Scientist: The target is a DUF5082 domain-containing protein from Bacillaceae, possibly a single domain of it: MELLDEIEKKVQRGKFLLMVEILEGYRSNVHQAVNRIDGSLQMYRSADSSYAKHWEGETRNKYEEITAEIQHIGNKIDQQGDRLINAINKEIRSLLAKCEALR

The starting antibody Fv is: VH: EVQLVESGGGLVQPGGSLRLSCAASGFTLSDDPVHWVRQAPGKGLEWVASIEPGDGSTSYADSVKGRFTISADTSKNTAYLQMNSLRAEDTAVYYCARDNLRIIPGFGADYWGQGTLVTVSS VL: DIQMTQSPSSLSASVGDRVTITCRASQSILSLLAWYQQKPGKAPKLLIYSASTLASGVPSRFSGSRSGTDFTLTISSLQPEDFATYYCQQGVFTPYTFGQGTKVEIK

Predicted complex (target, then binder):
Amino acid sequence: MELLDEIEKKVQRGKFLLMVEILEGYRSNVHQAVNRIDGSLQMYRSADSSYAKHWEGETRNKYEEITAEIQHIGNKIDQQGDRLINAINKEIRSLLAKCEALR
Amino acid sequence: EVQLVESGGGLVQPGGSLRLSCAASGFTLSDDPVHWVRQAPGKGLEWVASIEPGDGSTSYADSVKGRFTISADTSKNTAYLQMNSLRAEDTAVYYCARDNLRIIPGFGADYWGQGTLVTVSS
Amino acid sequence: DIQMTQSPSSLSASVGDRVTITCRASQSILSLLAWYQQKPGKAPKLLIYSASTLASGVPSRFSGSRSGTDFTLTISSLQPEDFATYYCQQGVFTPYTFGQGTKVEIK
Repeated sequence: MELLDEIEKKVQRGKFLLMVEILEGYRSNVHQAVNRIDGSLQMYRSADSSYAKHWEGETRNKYEEITAEIQHIGNKIDQQGDRLINAINKEIRSLLAKCEALR
Repeated sequence: EVQLVESGGGLVQPGGSLRLSCAASGFTLSDDPVHWVRQAPGKGLEWVASIEPGDGSTSYADSVKGRFTISADTSKNTAYLQMNSLRAEDTAVYYCARDNLRIIPGFGADYWGQGTLVTVSS
Repeated sequence: DIQMTQSPSSLSASVGDRVTITCRASQSILSLLAWYQQKPGKAPKLLIYSASTLASGVPSRFSGSRSGTDFTLTISSLQPEDFATYYCQQGVFTPYTFGQGTKVEIK
């Protein structure tokens, strides 16, 4: 009876640790997705400095407004990525605590 | 900027008590776990205790269990370590450290206080 | 409890040298290992978390790797400010445990 209980605890801990590994992969995917968006923003700013330096007047003003909007949206995406990573880390720690409770 | 400032260390006789404080700024104790880690003179680092945000769950090293109590006052953004029944082997620099839950999936302390020295001697 | 064993306990090196420090866990800790740097009289500073991710503001000459339960901190070209004691730490289960430290000294 108590040996079977110990085997069941070992199996359940293994399931929790597998879930942690899956969540670590998810966290990596979130990080990569945010990095691709940040990289695209950087490419836009690099192309921007090549083309926009020759613009003046109203075209320049409109361009600057659009660029500010794109940067604002990029900042929001970074913030949402951080919130998601925080949620993933909390779940990982919850699963590790469940493993610890099973010894 | 994130800062942690320990206070309350000093000289105490064996069997005595001391209360350490860790004043946090630049983050709130309701968001990230806080840990106490100590270092005896000339020795390595030893985790002592932790307190989780939310439910306030605590954990302790076996060497201090039953003698030390970690707590937090979120209204003052301050963590505490109440140390009772002190022994000579408790002599150490005591650091408080922020466990950055938002970035680090396991325990990982990204900010540490300057430490406060506790000396337990007759 | 999870024991963390660092190797070597100390080493002597010259500026510009490649330095490798190893840390072995007594059981699986997944990739949940951190490396800290500590200079005399100062608090530890986080260098690496999750085995290989550099903490903010840490120079790229620091890197970390994992092979099973063996973890490695590498300094690709040692600088004068890198002479310190280095600790690994597992962050999986309480009690959280540190290695005994590796002191890196001037040759």

Colleague: All structures and outcomes here are computed, with no binding measured.

Scientist: With heavy (H:) and light (L:) chains each numbered sequentially and target residues unprefixed, does H:D99H/H:L101P/H:R102P/H:G106D make binding worse or better?

Colleague: Far worse, most likely. In CDR-H3, H:D99 forms a salt bridge with R93, H:G106 hydrogen-bonds to R93 through backbone, and H:L101 and H:R102 do likewise with N89. Prolines restrict the backbone and lack an amide hydrogen, which may disrupt this network. The mutant has no reliable pose, so the start remains the working design.

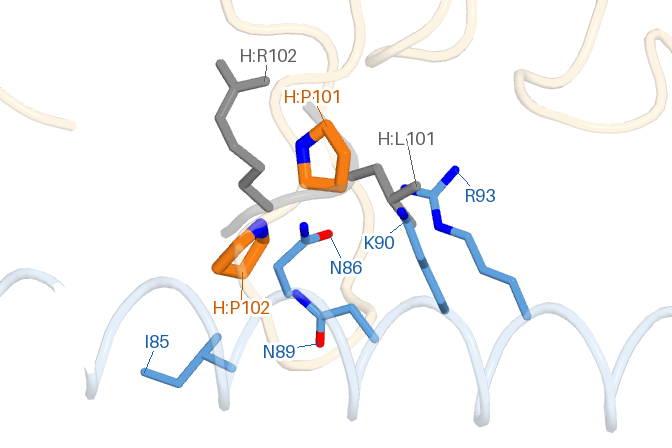
H:L101P/H:R102P on the earlier pose near N89 and R93, with old side chains gray, new ones orange and target residues blue. In every panel, a dashed line is a polar contact in that particular model; the text goes by what most predictions agree on, which may be fewer bonds.

Scientist: What happens with H:I104V/H:G106I/L:L30R/L:T94S?

Colleague: Binding probably deteriorates sharply. L:L30 rests against V20 and E21, while L:T94 hydrogen-bonds to E100. Both heavy positions make backbone bonds to R93, and a branched residue replacing glycine could strain that loop, though no dependable structure shows it.

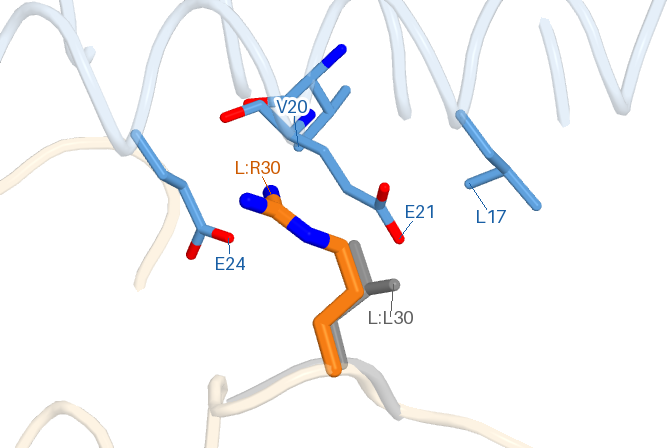
L:L30R on the earlier pose, beside V20 and E21.

Scientist: Does H:P105W/L:L30K/L:S50I/L:F93I make the binder stick better?

Colleague: No, predicted binding is much worse. H:P105 sits against R27 and I92, where tryptophan may be too bulky. L:F93 also gives up the ring covering L96, C99 and E100. The new contacts are uncertain.

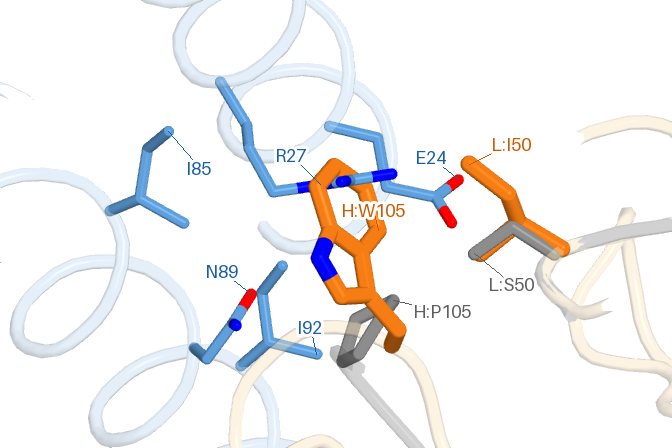
H:P105W/L:S50I on the earlier pose, near R27 and I92.

Scientist: Is H:I103T/H:P105A/H:G108R/L:S50N an improvement or a regression?

Colleague: A large predicted regression. Alanine is small, so the concern at H:105 may be losing proline's rigidity. H:G108 also grazes R93, which an arginine could repel. With no credible pose, these remain inferences.

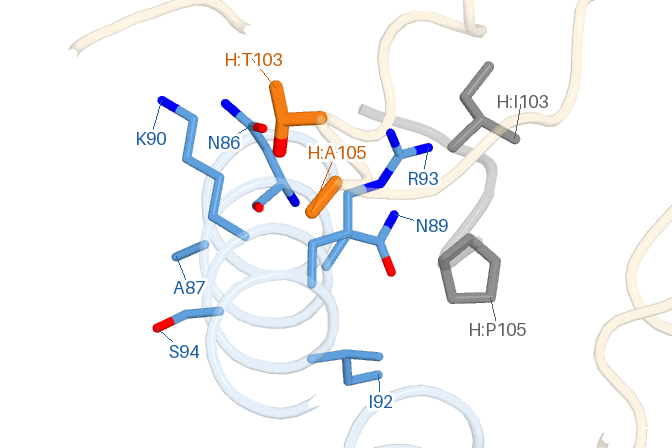
H:P105A/H:I103T on the earlier pose, near N89, I92 and R93.

Scientist: What does H:R102K/H:I104L/H:P105N/L:S31Y do to affinity?

Colleague: It is predicted to reduce it greatly. The first two mutations are conservative, but the proline goes again, and tyrosine probably cannot reproduce the short hydrogen-bonding reach of L:S31 to E24.

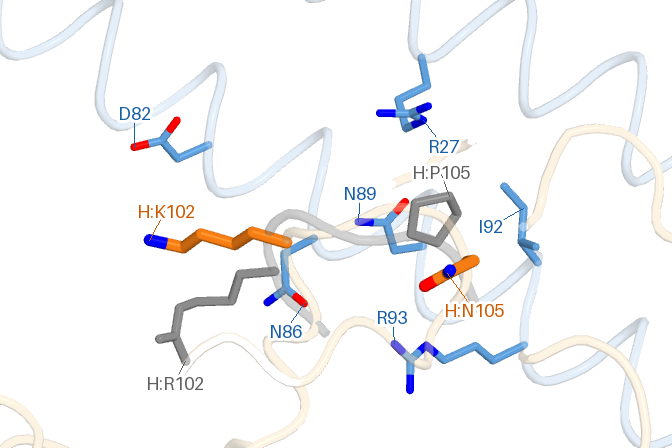
H:R102K/H:P105N on the earlier pose, near N86, N89 and I92.

Scientist: Is binding worse or better with H:R102H/H:P105R/H:G108T/L:F93A?

Colleague: Much worse, most likely. Arginine at H:105 would bring positive charge near R27, and alanine strips most of the surface L:F93 offers to L96 and C99. The mutant cannot be placed reliably, so the start stays.

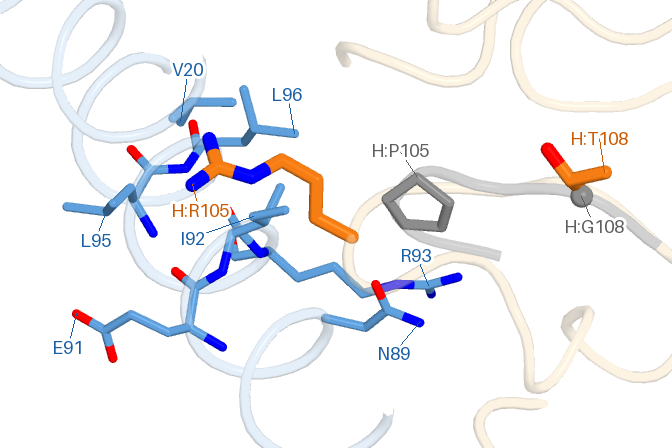
H:P105R/H:G108T on the earlier pose, near I92, R93 and L96.

Scientist: What happens when the binder carries H:L101K/H:R102D/L:L30A/L:A55Q?

Colleague: Binding probably improves, making this the working design. H:K101 moves its backbone bond from N89 to R93, H:D102 only brushes N86 and R93, and L:A30 keeps E21 but stops packing against V20. L:Q55 makes no consistent contact. H:D99 and H:G106 lose their bonds to R93, but framework L:R66 gains a salt bridge with E21, L:S31 adds a backbone bond to E24, and L:L32 meets L96. Perhaps the smaller alanine lets the light chain settle closer, though no mutation is isolated.

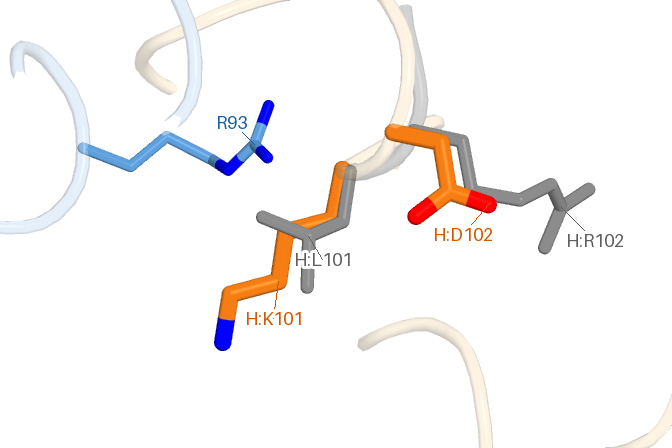
H:L101K/H:R102D beside R93, with the old binder laid onto the new pose.

Scientist: Does adding H:D102N/H:I103T/L:A30G/L:F93Y help it stick?

Colleague: No, modelled binding is far worse. Glycine removes the methyl touching E21, and tyrosine adds a hydroxyl where L:F93 now meets C99 and R103. H:I103 has a backbone bond to N89 at stake. These modest changes do not clearly explain so large a drop.

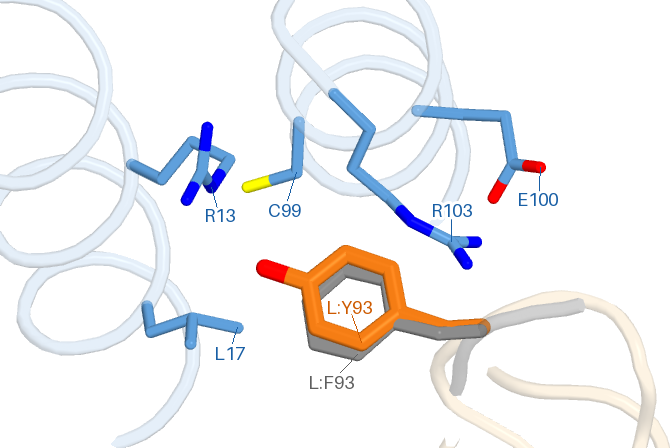
L:F93Y with C99, E100 and R103.

Scientist: Is H:D102E/H:P105Y/L:S50E/L:F93D an improvement or a regression?

Colleague: A severe regression, as computed, with no trustworthy pose. H:P105 now lies against N89 and I92, where tyrosine may not fit. Aspartate at L:93 trades a nonpolar surface for a charge near E100.

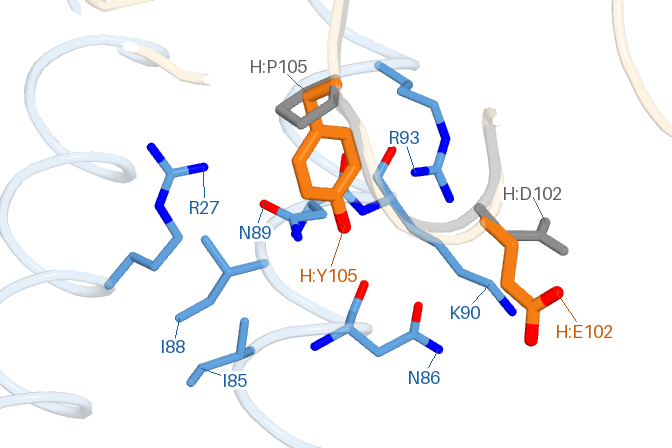
H:P105Y/H:D102E on the earlier pose, near N86, N89 and R93.

Scientist: What does H:L29I/H:I104Y/L:F93L do to affinity?

Colleague: It raises predicted affinity, and all three carry forward. L:L93 keeps the contacts with C99 and R103, so an aromatic ring seems unnecessary there. Neighbouring L:T94 gains a backbone bond to E100. Neither H:I29 nor H:Y104 touches the target consistently, so the source of the gain is unclear.

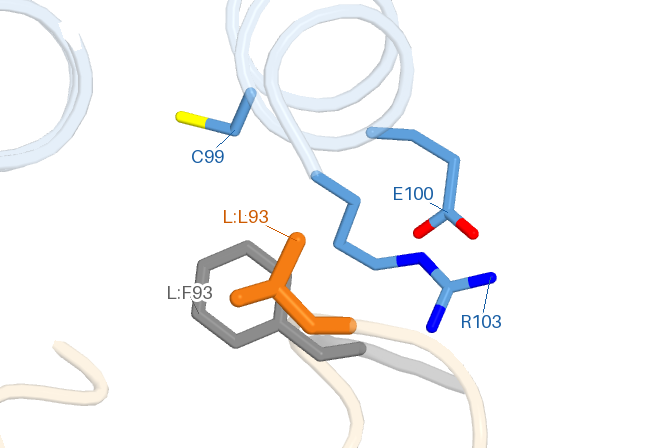
L:F93L with C99, E100 and R103.

Scientist: Does binding get worse or better with H:P105Y/L:A30N/L:L32F/L:T94N?

Colleague: Far worse, most likely. Besides replacing the proline, this enlarges L:L32 against L96 and changes L:T94, which hydrogen-bonds to E100 and R103. Asparagine can also form hydrogen bonds, but perhaps not in threonine's geometry.

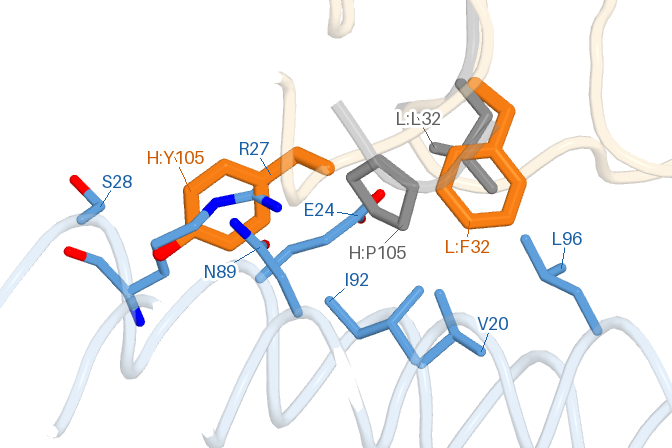
H:P105Y/L:L32F on the earlier pose, near N89, I92 and L96.

Scientist: What happens with H:G106Q/L:A30R/L:S31T/L:P95L?

Colleague: Binding probably deteriorates badly. H:G106 only skims L96, and L:P95 skims R103, but both may shape their loops. Added bulk at L:30 and L:31 could also disturb the serine's two bonds to E24. No convincing pose emerges.

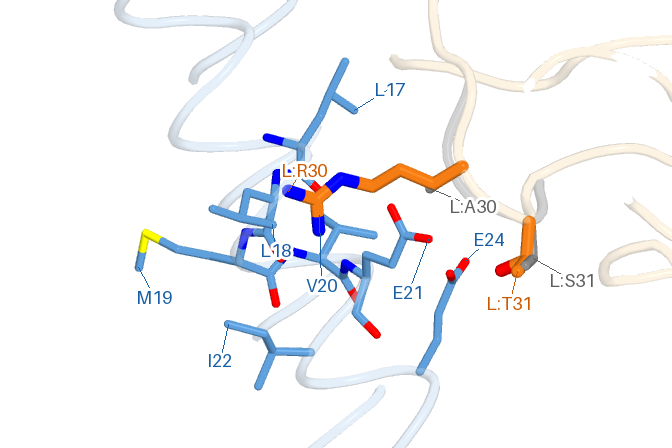
L:A30R/L:S31T on the earlier pose, near V20, E21 and E24.

Scientist: Does H:V34I/H:I103G/H:G108I/L:V92F make it stick better?

Colleague: Yes, predicted binding improves, and this becomes the working design. L:V92 hardly reaches the target, whereas phenylalanine presses against L17, L96 and C99, plausibly filling a hydrophobic patch. H:103 exchanges a faint N89 contact for a backbone bond to R93, perhaps helped by glycine's flexibility. H:Y104 now lies against R27 and hydrogen-bonds to H31, and L:R66 adds a salt bridge with E24, although H:K101 stops packing against R93. H:I34 and H:I108 make no lasting contact. The credit belongs to the set.

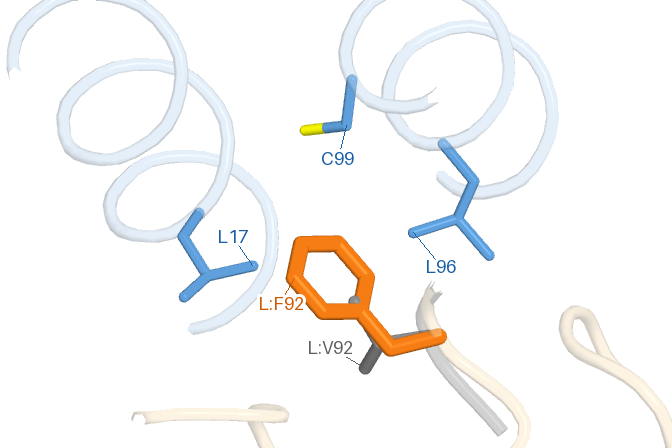
L:V92F with L17, L96 and C99.

Scientist: Is H:Y104W/H:P105E/L:S28D/L:T94I an improvement or a regression?

Colleague: A large predicted regression. Tryptophan lacks the hydroxyl that may link H:Y104 to H31, and isoleucine cannot make threonine's side-chain hydrogen bonds. Glutamate puts charge against I92, while aspartate at L:28 might repel E21.

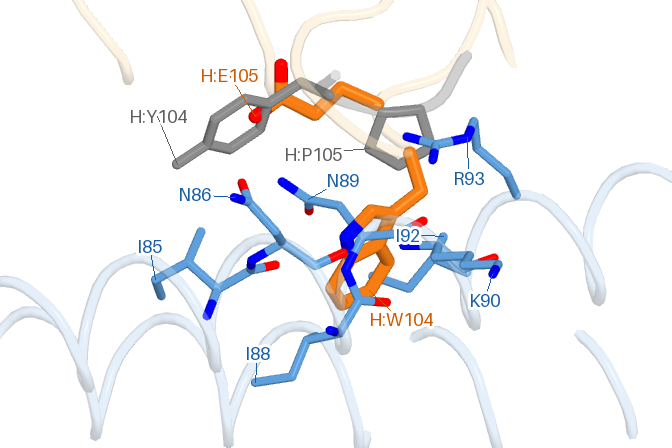
H:Y104W/H:P105E on the earlier pose, near N89, I92 and R93.

Scientist: What does H:P105S/L:S28M/L:A30I do to affinity?

Colleague: It is expected to reduce it steeply. Serine gives up the ring nestled against N89, I92 and R93, and the larger CDR-L1 residues may crowd L17 and E21. The pose is too uncertain to tell which matters.

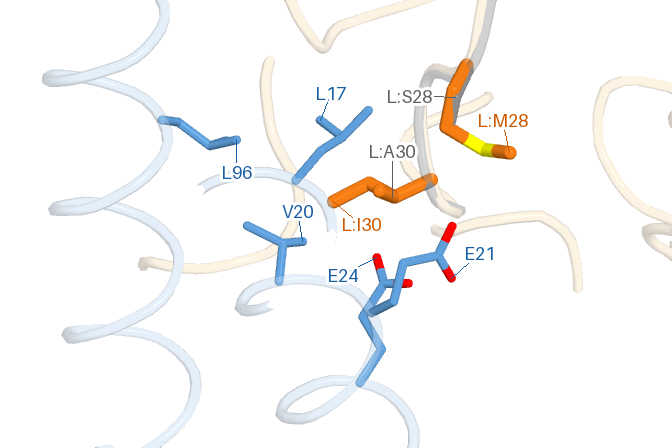
L:A30I/L:S28M on the earlier pose, near L17, V20 and E21.

Scientist: Which design comes out best overall?

Colleague: The working design completed by H:V34I/H:I103G/H:G108I/L:V92F. It is predicted to bind far better than the start, with moderate confidence in its interface: VH: EVQLVESGGGLVQPGGSLRLSCAASGFTISDDPIHWVRQAPGKGLEWVASIEPGDGSTSYADSVKGRFTISADTSKNTAYLQMNSLRAEDTAVYYCARDNKDGYPGFIADYWGQGTLVTVSS VL: DIQMTQSPSSLSASVGDRVTITCRASQSIASLLAWYQQKPGKAPKLLIYSASTLQSGVPSRFSGSRSGTDFTLTISSLQPEDFATYYCQQGFLTPYTFGQGTKVEIK

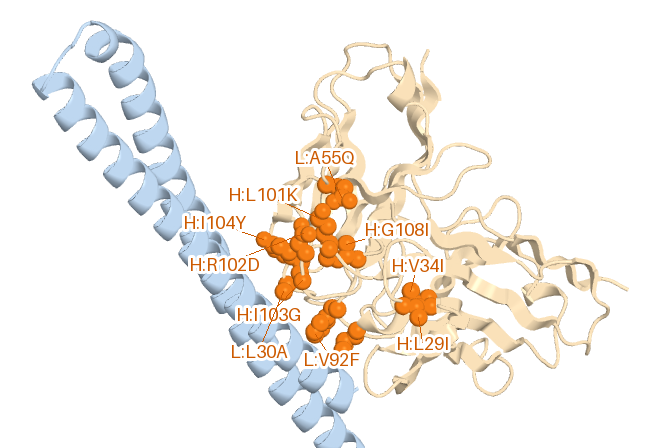
The final complex, with the target pale blue, the binder pale orange and side chains differing from the start as orange spheres.

Scientist: What does this target want from a binder?

Colleague: The predictions favor nonpolar cover for its helical patch at L17, L96 and C99, supplied by aromatic L:F92 and leucines at L:32 and L:93. Around it, they favor small L:A30 against E21, L:S31 bonding to E24, positive L:R66 pairing with both glutamates, and L:T94 bonding to E100 and R103. In CDR-H3, they favor H:G103 with its backbone bond to R93, H:Y104 reaching R27 and H31, and H:P105 against N89, I92 and R93.

They argue against replacing H:P105, H:G106, L:S31 or L:T94, adding bulk back at L:30, or making L:93 tiny or charged. Every mutant carries several mutations, so these preferences apply most firmly to the combinations tried.